The binder covers a patch of strands, loops and short helical stretches on chorismate--pyruvate lyase from Moraxella, a surface that mixes aromatic, aliphatic and polar side chains. It is a 65-residue minibinder, and it meets the target with its first helix, its first strand and an adjoining loop.

Target sequence: MPMDEILDHLPPKLADFVFTQGSLTARLEAHSKKPLKVEIIYQGYQPLTFAQKSQLGLPPNRPQMAWVRSVKLYGDTDAWVLAKSIFPLSSLTGSLARLKALGATPIGYVLFKKRQQLPLKRHFYRYDGQIGRQTVYDINGRKILIDELFLAAFQASLDQ

Starting binder sequence: MTPEQDKKILELAKALEKYGEKLLKKLKPPEGYVYEFMAEIYITKSGDVDSKEKLIPVPKEEKEQ

Predicted complex (target, then binder):
Amino acid sequence: MPMDEILDHLPPKLADFVFTQGSLTARLEAHSKKPLKVEIIYQGYQPLTFAQKSQLGLPPNRPQMAWVRSVKLYGDTDAWVLAKSIFPLSSLTGSLARLKALGATPIGYVLFKKRQQLPLKRHFYRYDGQIGRQTVYDINGRKILIDELFLAAFQASLDQ
Amino acid sequence: MTPEQDKKILELAKALEKYGEKLLKKLKPPEGYVYEFMAEIYITKSGDVDSKEKLIPVPKEEKEQ
């Protein structure tokens, strides 16, 4: 699907969040006026898919395991964002190793705690009419992939 | 999850990378395909950490290059 079709008819208020380059968590909390509630859907080790390795710039012909964390973020009674965080084993060193113990903490608190991290690259997609983004961050030579799907309830909260 | 189980899971994850790489070097995929290494790590009834692995043939994508 071409990029212009993916971003077609994106409401301005939603676009403001979708194109945010800093902490999405902070922007969502500013909108909700309260800390986000986190629901852990699952977390564990999975091999990177071919597509994930391509996006991370990793050799496609080598298996690489990753720590994968999938959560729902709530700014209200309904979930606003489905977030998936993907950390190749090679990236789970030093300061990033602590990301395995996030619990109910939004990753944005830890990832952007000391400074703003700019995306190395970002890819947008549509799923079930909802806009999503996949972002690669390079944190001191350690690449991670963050996938964020903006759910219909979030759009509804913006229309109020 | 206990700290001991978490350590074993991490060690198995690292070992799976090496094992998968050996499989990919040995096994030739069908023409027009590449192999994708898949693995599941689980805890057995006795509390041991184990895994299941397989190679899945995936069509080469024309846009990947």
């Amino acid at each position: 699907m071409p990029m212009d079709e993916i971003l077609d008819h994106l409401p301005p208020k939603l676009a403001d969040f979708v194109f945010t380059q800093g902490s999405l968590t902070a922007r969502l909390e500013a909108h909700s006026k309260k800390p986000l509630k986190v629901e852990i859907i699952y977390q564990g080790y999975q091999p990177l898919t071919f597509a994930q390795k391509s996006q991370l710039g990793l050799p496609p012909n080598r298996p690489q395991m990753a720590w994968v964390r999938s959560v729902k973020l709530y700014g209200d009674t309904d979930a606003w964002v489905l977030a998936k965080s993907i950390f190749p084993l090679s990236s789970l060193t030093g300061s990033l190793a602590r990301l395995k113990a996030l619990g109910a903490t939004p990753i944005g608190y830890v990832l952007f705690k000391k400074r703003q991290q700019l995306p190395l690259k970002r890819h947008f997609y549509r799923y079930d009419g909802q806009i999503g983004r996949q972002t690669v961050y390079d944190i001191n030579g350690r690449k991670i992939l963050i996938d964020e799907l903006f759910l219909a309830a979030f759009q509804a909260s913006l229309d109020q | 999850m206990t700290p001991e189980q978490d350590k074993k899971i991490l060690e198995l994850a690292k070992a799976l990378e090496k094992y998968g790489e050996k499989l990919l070097k040995k096994l030739k995929p069908p023409e027009g395909y590449v192999y994708e290494f898949m693995a599941e790590i689980y805890i057995t009834k006795s509390g041991d950490v184990d895994s299941k692995e397989k190679l899945i043939p995936v069509p080469k994508e024309e846009k990947e290059q």

All structures and outcomes here come from computation, and none has been measured in an experiment. Each round edits the best design so far and is compared with it.

## Round 1

Binder A13 rests against target Y45 and M65, while binder E36 touches target F50 and hydrogen-bonds to its backbone. How does A13V+E36L fare?

Result: It ranks worse, and the binder cannot be placed reliably on the target. Leucine cannot make the side-chain hydrogen bond, a possible cause, but the two edits are not separated here.

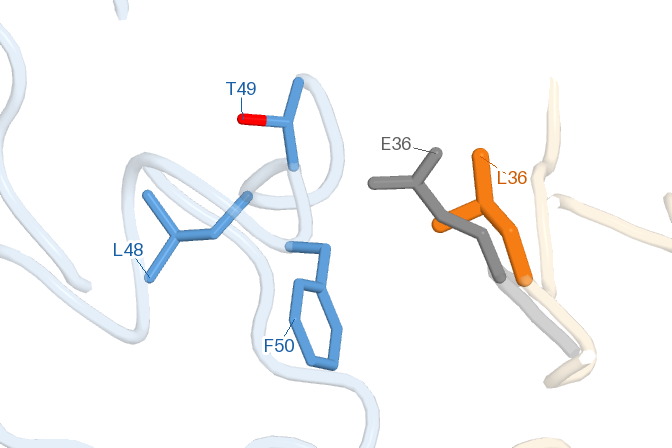
E36L laid onto the earlier pose beside target L48, T49 and F50, with the old side chain gray, the new one orange and target residues blue. Throughout, dashed lines are the polar contacts of just the one model drawn; some don't hold up in repeat predictions, and the text doesn't count them.

## Round 2

Binder L10 lies against target Y45, and binder E40 has no steady partner. What does L10K+E40I do?

Result: Predicted binding is reduced, with no dependable pose. A charge in place of a hydrophobic contact may be responsible, although E40I could contribute.

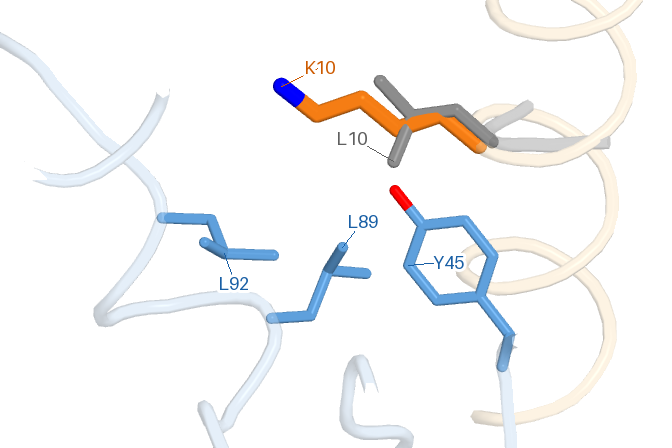
L10K with target Y45, L89 and L92.

## Round 3

Binder E17 touches target Q64 and M65 and hydrogen-bonds to the M65 backbone. Binder A39 meets target P47. What follows from E17Y+A39M?

Result: The pair is strongly disfavored by the calculation, and its placement is uncertain. Both side chains grow, so crowding is plausible, as is loss of the hydrogen bond.

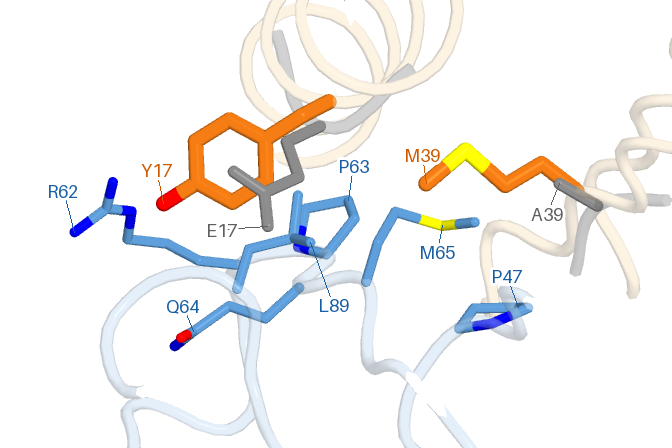
E17Y+A39M laid onto the earlier pose, with target P47, R62, P63, Q64, M65 and L89.

## Round 4

Binder A13 and E17 sit a helical turn apart, and both touch target M65. How does A13V+E17V rank?

Result: It ranks far worse and yields no trustworthy complex. Valine lacks glutamate's hydrogen-bond acceptors and is a relatively poor helix former, either of which could matter.

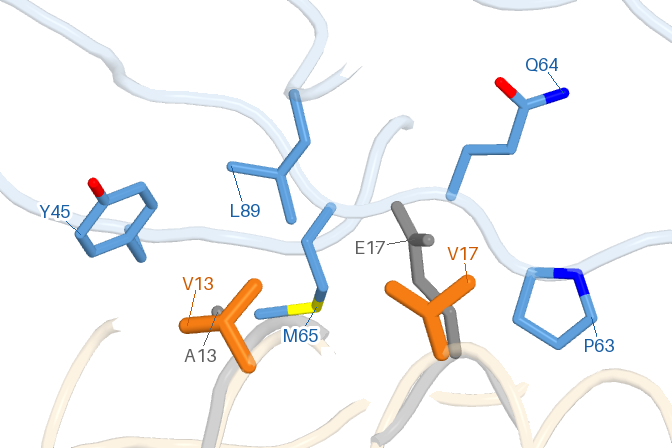
A13V+E17V laid onto the earlier pose, with target Y45, P63, Q64, M65 and L89.

## Round 5

From the first strand, binder E36 reaches the backbone of target F50. What happens with E36I alone?

Result: The edit is predicted to diminish binding greatly, leaving the pose unresolved. Isoleucine suits strands, but its hydrophobic surface apparently cannot replace a carboxylate that accepts a backbone hydrogen bond.

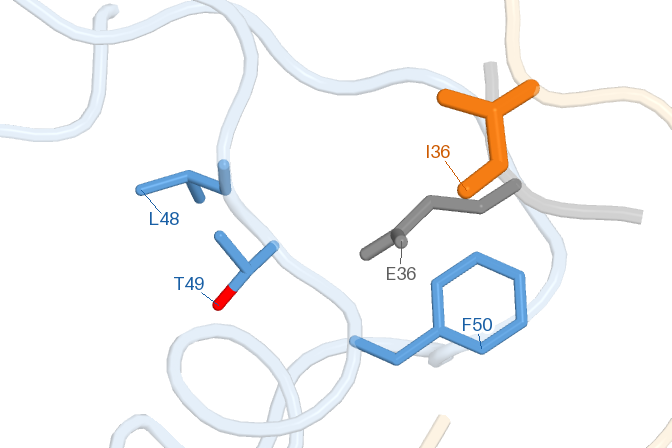
E36I with target L48, T49 and F50.

## Round 6

Binder E17 lies along target Q64 and bonds to the backbone of M65. How does E17Y fare without A39M?

Result: It ranks far worse, again with no reliable placement, so this edit is enough for a large loss. Tyrosine's hydroxyl, at the end of a rigid ring, probably cannot reproduce glutamate's bond.

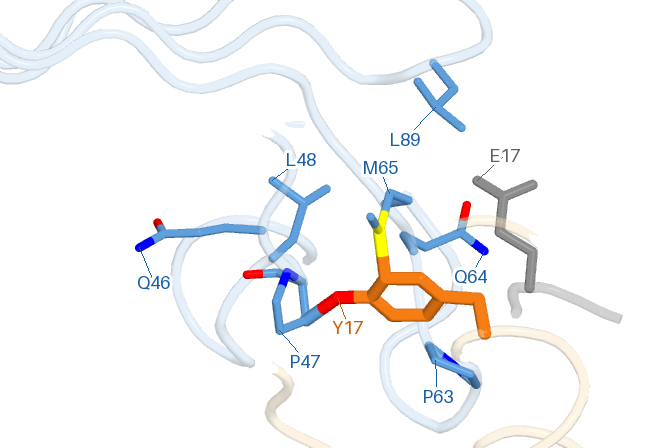
E17Y with nearby target residues, including P47, P63, Q64 and M65.

## Round 7

Binder E36 contacts target F50 through packing as well as a hydrogen bond. What does E36L do without A13V?

Result: Predicted binding is sharply reduced, and no clear pose emerges. Two hydrophobic replacements now give the same answer, which suggests that the polar bond is what counts.

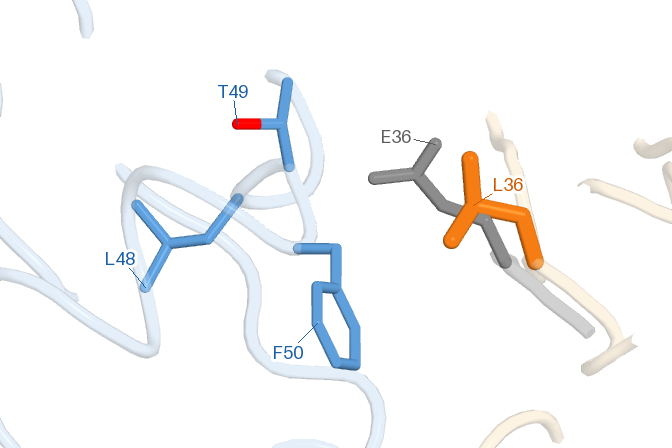
E36L laid onto the earlier pose, with target L48, T49 and F50.

## Round 8

The starting sequence is still the best design so far, and its loop residue A39 touches target P47. What is the effect of A39P?

Result: It ranks far better and is carried forward. P39 touches target M65 as well as P47, while binder M38 gains contact with target P47 and binder K63 with target P60. Proline restricts the backbone, so it may hold the loop in a shape that fits while adding nonpolar surface.

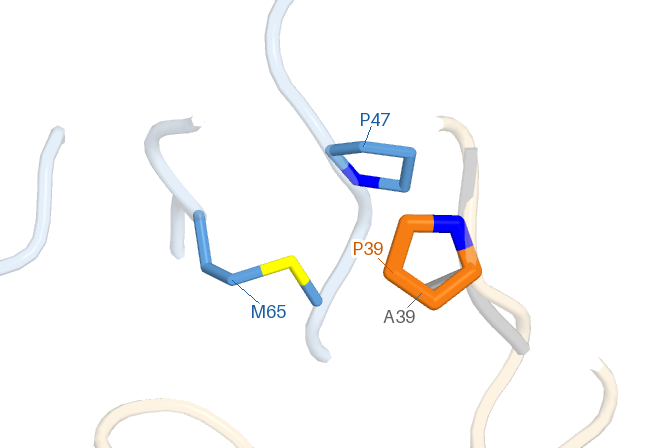
A39P with target P47 and M65.

## Round 9

Binder L10 sits against the target's Y45. How does L10Q compare?

Result: It is disfavored by the calculation and dropped. Q10 still reaches Y45, so the likely cost is polarity: an amide is harder to strip of water than a hydrocarbon. That reading also fits the lysine in round 2.

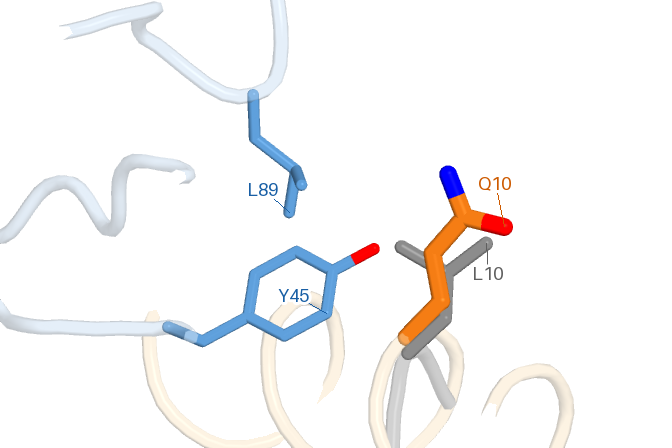
L10Q with target Y45 and L89.

## Round 10

Binder A13 touches target Y45 and M65. Binder E36 now meets target T49 as well as F50, keeping its backbone bond. What does A13I+E36Y do?

Result: It ranks far worse, and its contacts cannot be assigned with confidence. Losing E36 may be explanation enough, though extra bulk at position 13 could add to the cost.

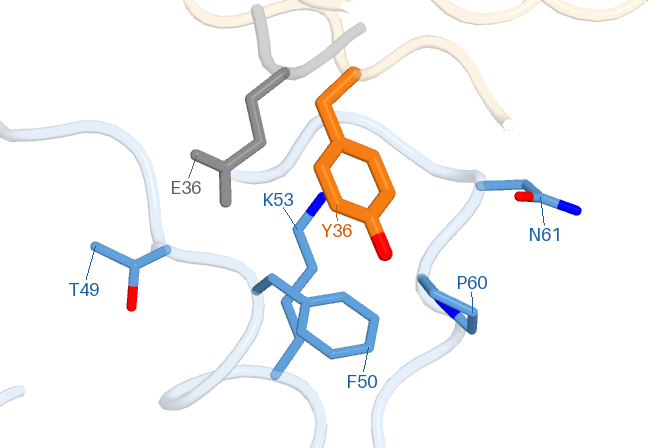
E36Y with target T49, F50, K53, P60 and N61.

## Round 11

Near the binder's C-terminus, K63 lies against target F50 and P60 and hydrogen-bonds to target N61. How does K63V fare?

Result: Predicted binding is improved, and K63V joins A39P in the best design so far. V63 keeps both packing contacts and gives up the hydrogen bond. A compact nonpolar side chain seems to suit these two rings better than a flexible, charged one.

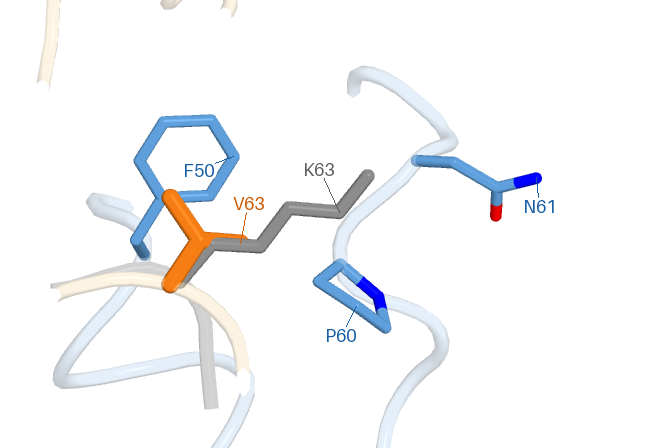
K63V with target F50, P60 and N61.

## Round 12

Binder V58, on the fourth strand, also touches target F50. What does V58F change?

Result: Predicted binding is essentially unchanged, so valine stays. F58 still meets F50, and binder M38 gains contact with target T49, while binder E21 loses its salt bridge to target R62. These shifts may cancel, or each may matter little.

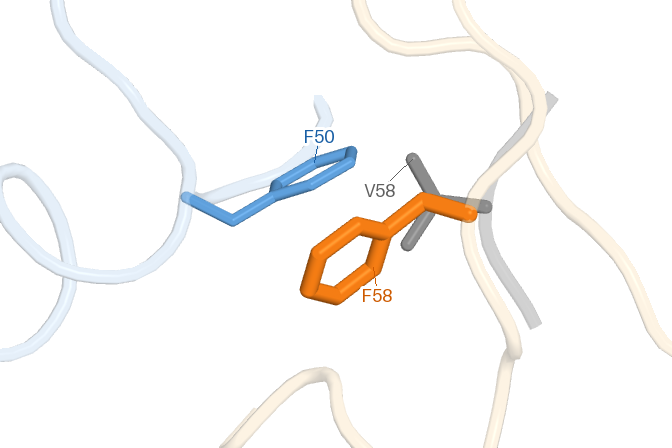
V58F with target F50.

## Round 13

Binder I9 touches target Y45, and binder L10 now touches target Y45 and L89. How does I9A+L10W rank?

Result: It ranks better, and both edits are kept. A9 still meets Y45, while W10 spans target Y45, L89 and L92. Binder D6 gains packing and a hydrogen bond with Y45, and binder K14 regains contact with L89. The broad indole may cover this hydrophobic patch more fully, with alanine making room, but neither edit can be credited alone.

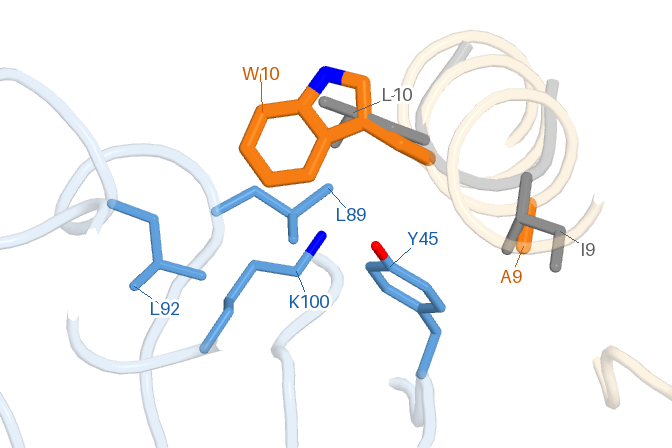
I9A+L10W with target Y45, L89, L92 and K100.

## Round 14

The binder's C-terminal Q65 has no lasting contact with the target. What does Q65R do?

Result: It ranks about the same and is not kept. Arginine finds no steady partner either, which probably explains the indifference.

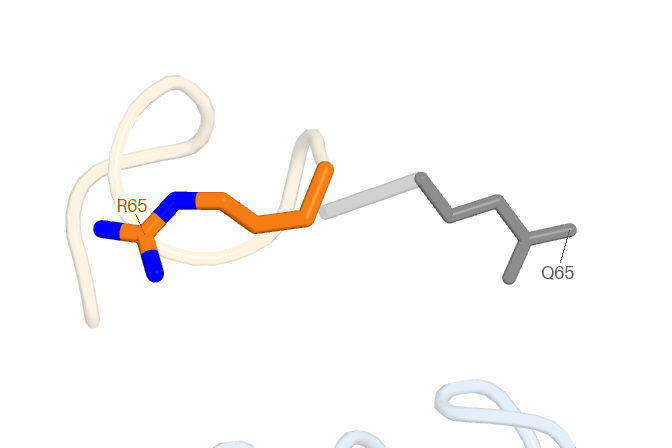
Q65R with the old binder laid onto the new pose and no target residue close enough to draw.

## Round 15

Binder E21 now only grazes target R62 and P63. What comes of E21L?

Result: Predicted binding is about the same, and glutamate remains. L21 settles against P63, but this contact apparently adds little.

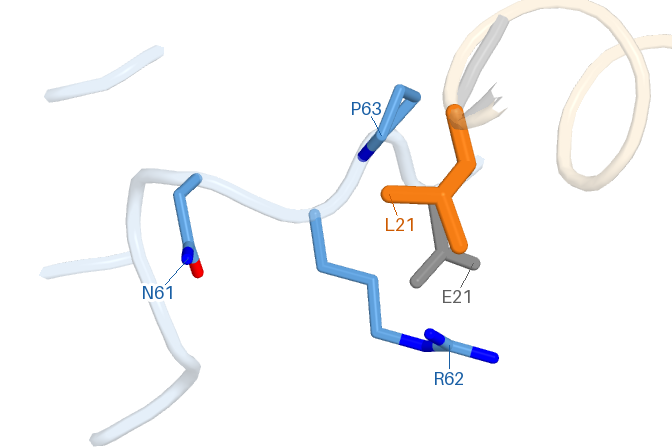
E21L with target N61, R62 and P63.

## Round 16

Binder A13 is tucked against target Y45 and M65, whereas binder E64 has no stable contact. How does A13I+E64L fare?

Result: The pair is predicted to diminish binding greatly and is discarded. L64 makes no steady contact, while I13 adds target L89 to its partners. Binder M1 gains packing and W10 a hydrogen bond with target Y45, but binder D6, W10 and K14 lose their packing against target Y45, L92 and L89, respectively. Isoleucine probably shifts the helix out of its fit, though no variant changes position 13 alone.

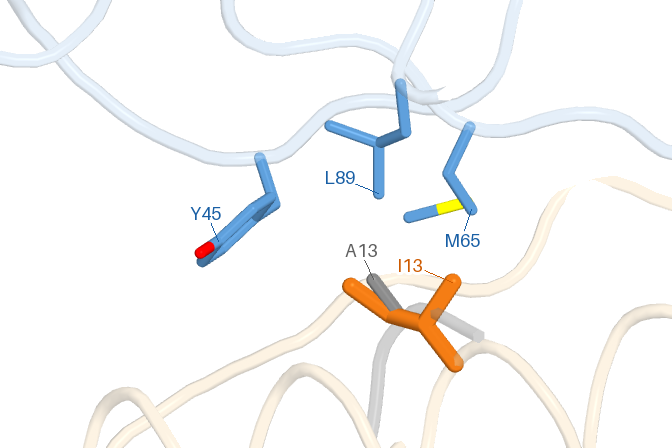
A13I with target Y45, M65 and L89.

## Round 17

Binder A9 touches target Y45. What is the effect of A9L?

Result: The calculation has no clear preference, so alanine stays. L9 keeps the Y45 contact and binder M1 reaches target W67, while binder D6 loses its packing against Y45. Position 9 appears to tolerate either size, which hints that tryptophan mattered more in round 13.

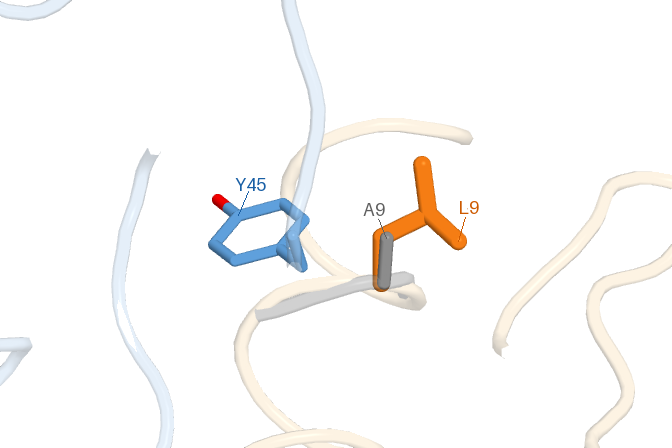
A9L with target Y45.

## What this target wants

The best design overall carries I9A+L10W+A39P+K63V. It ranks far better than the start, and its interface is predicted with confidence.

Final binder sequence: MTPEQDKKAWELAKALEKYGEKLLKKLKPPEGYVYEFMPEIYITKSGDVDSKEKLIPVPKEEVEQ

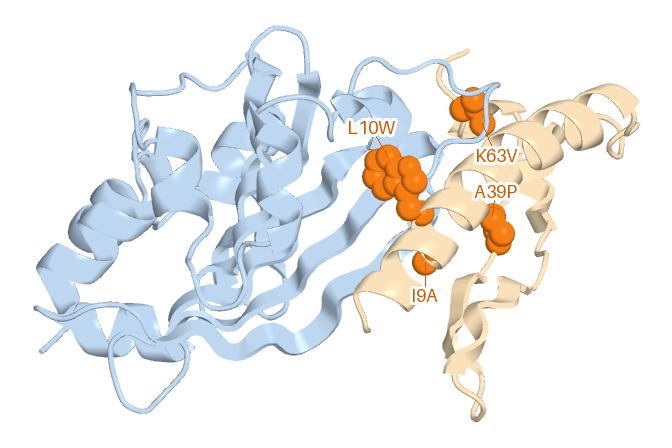
The final complex, with the target pale blue, the binder pale orange and the side chains that differ from the start as orange spheres.

The predictions favor glutamate at binder positions 17 and 36, hydrogen-bonded to the backbones of target M65 and F50. Around these anchors they favor nonpolar packing: proline at 39 against target P47 and M65, valine at 63 against target F50 and P60, and a large hydrophobic residue at 10, where tryptophan (tested together with alanine at 9) covers target Y45, L89 and L92.

The predictions argue against trading either anchor for a hydrophobic or aromatic residue, and against a polar side chain at 10. Alanine is the safer choice at 13, since every variant that enlarges it ranks worse, though always alongside another edit. Binder positions 9, 21, 58 and 65 accept the single edits tried with little change in predicted binding.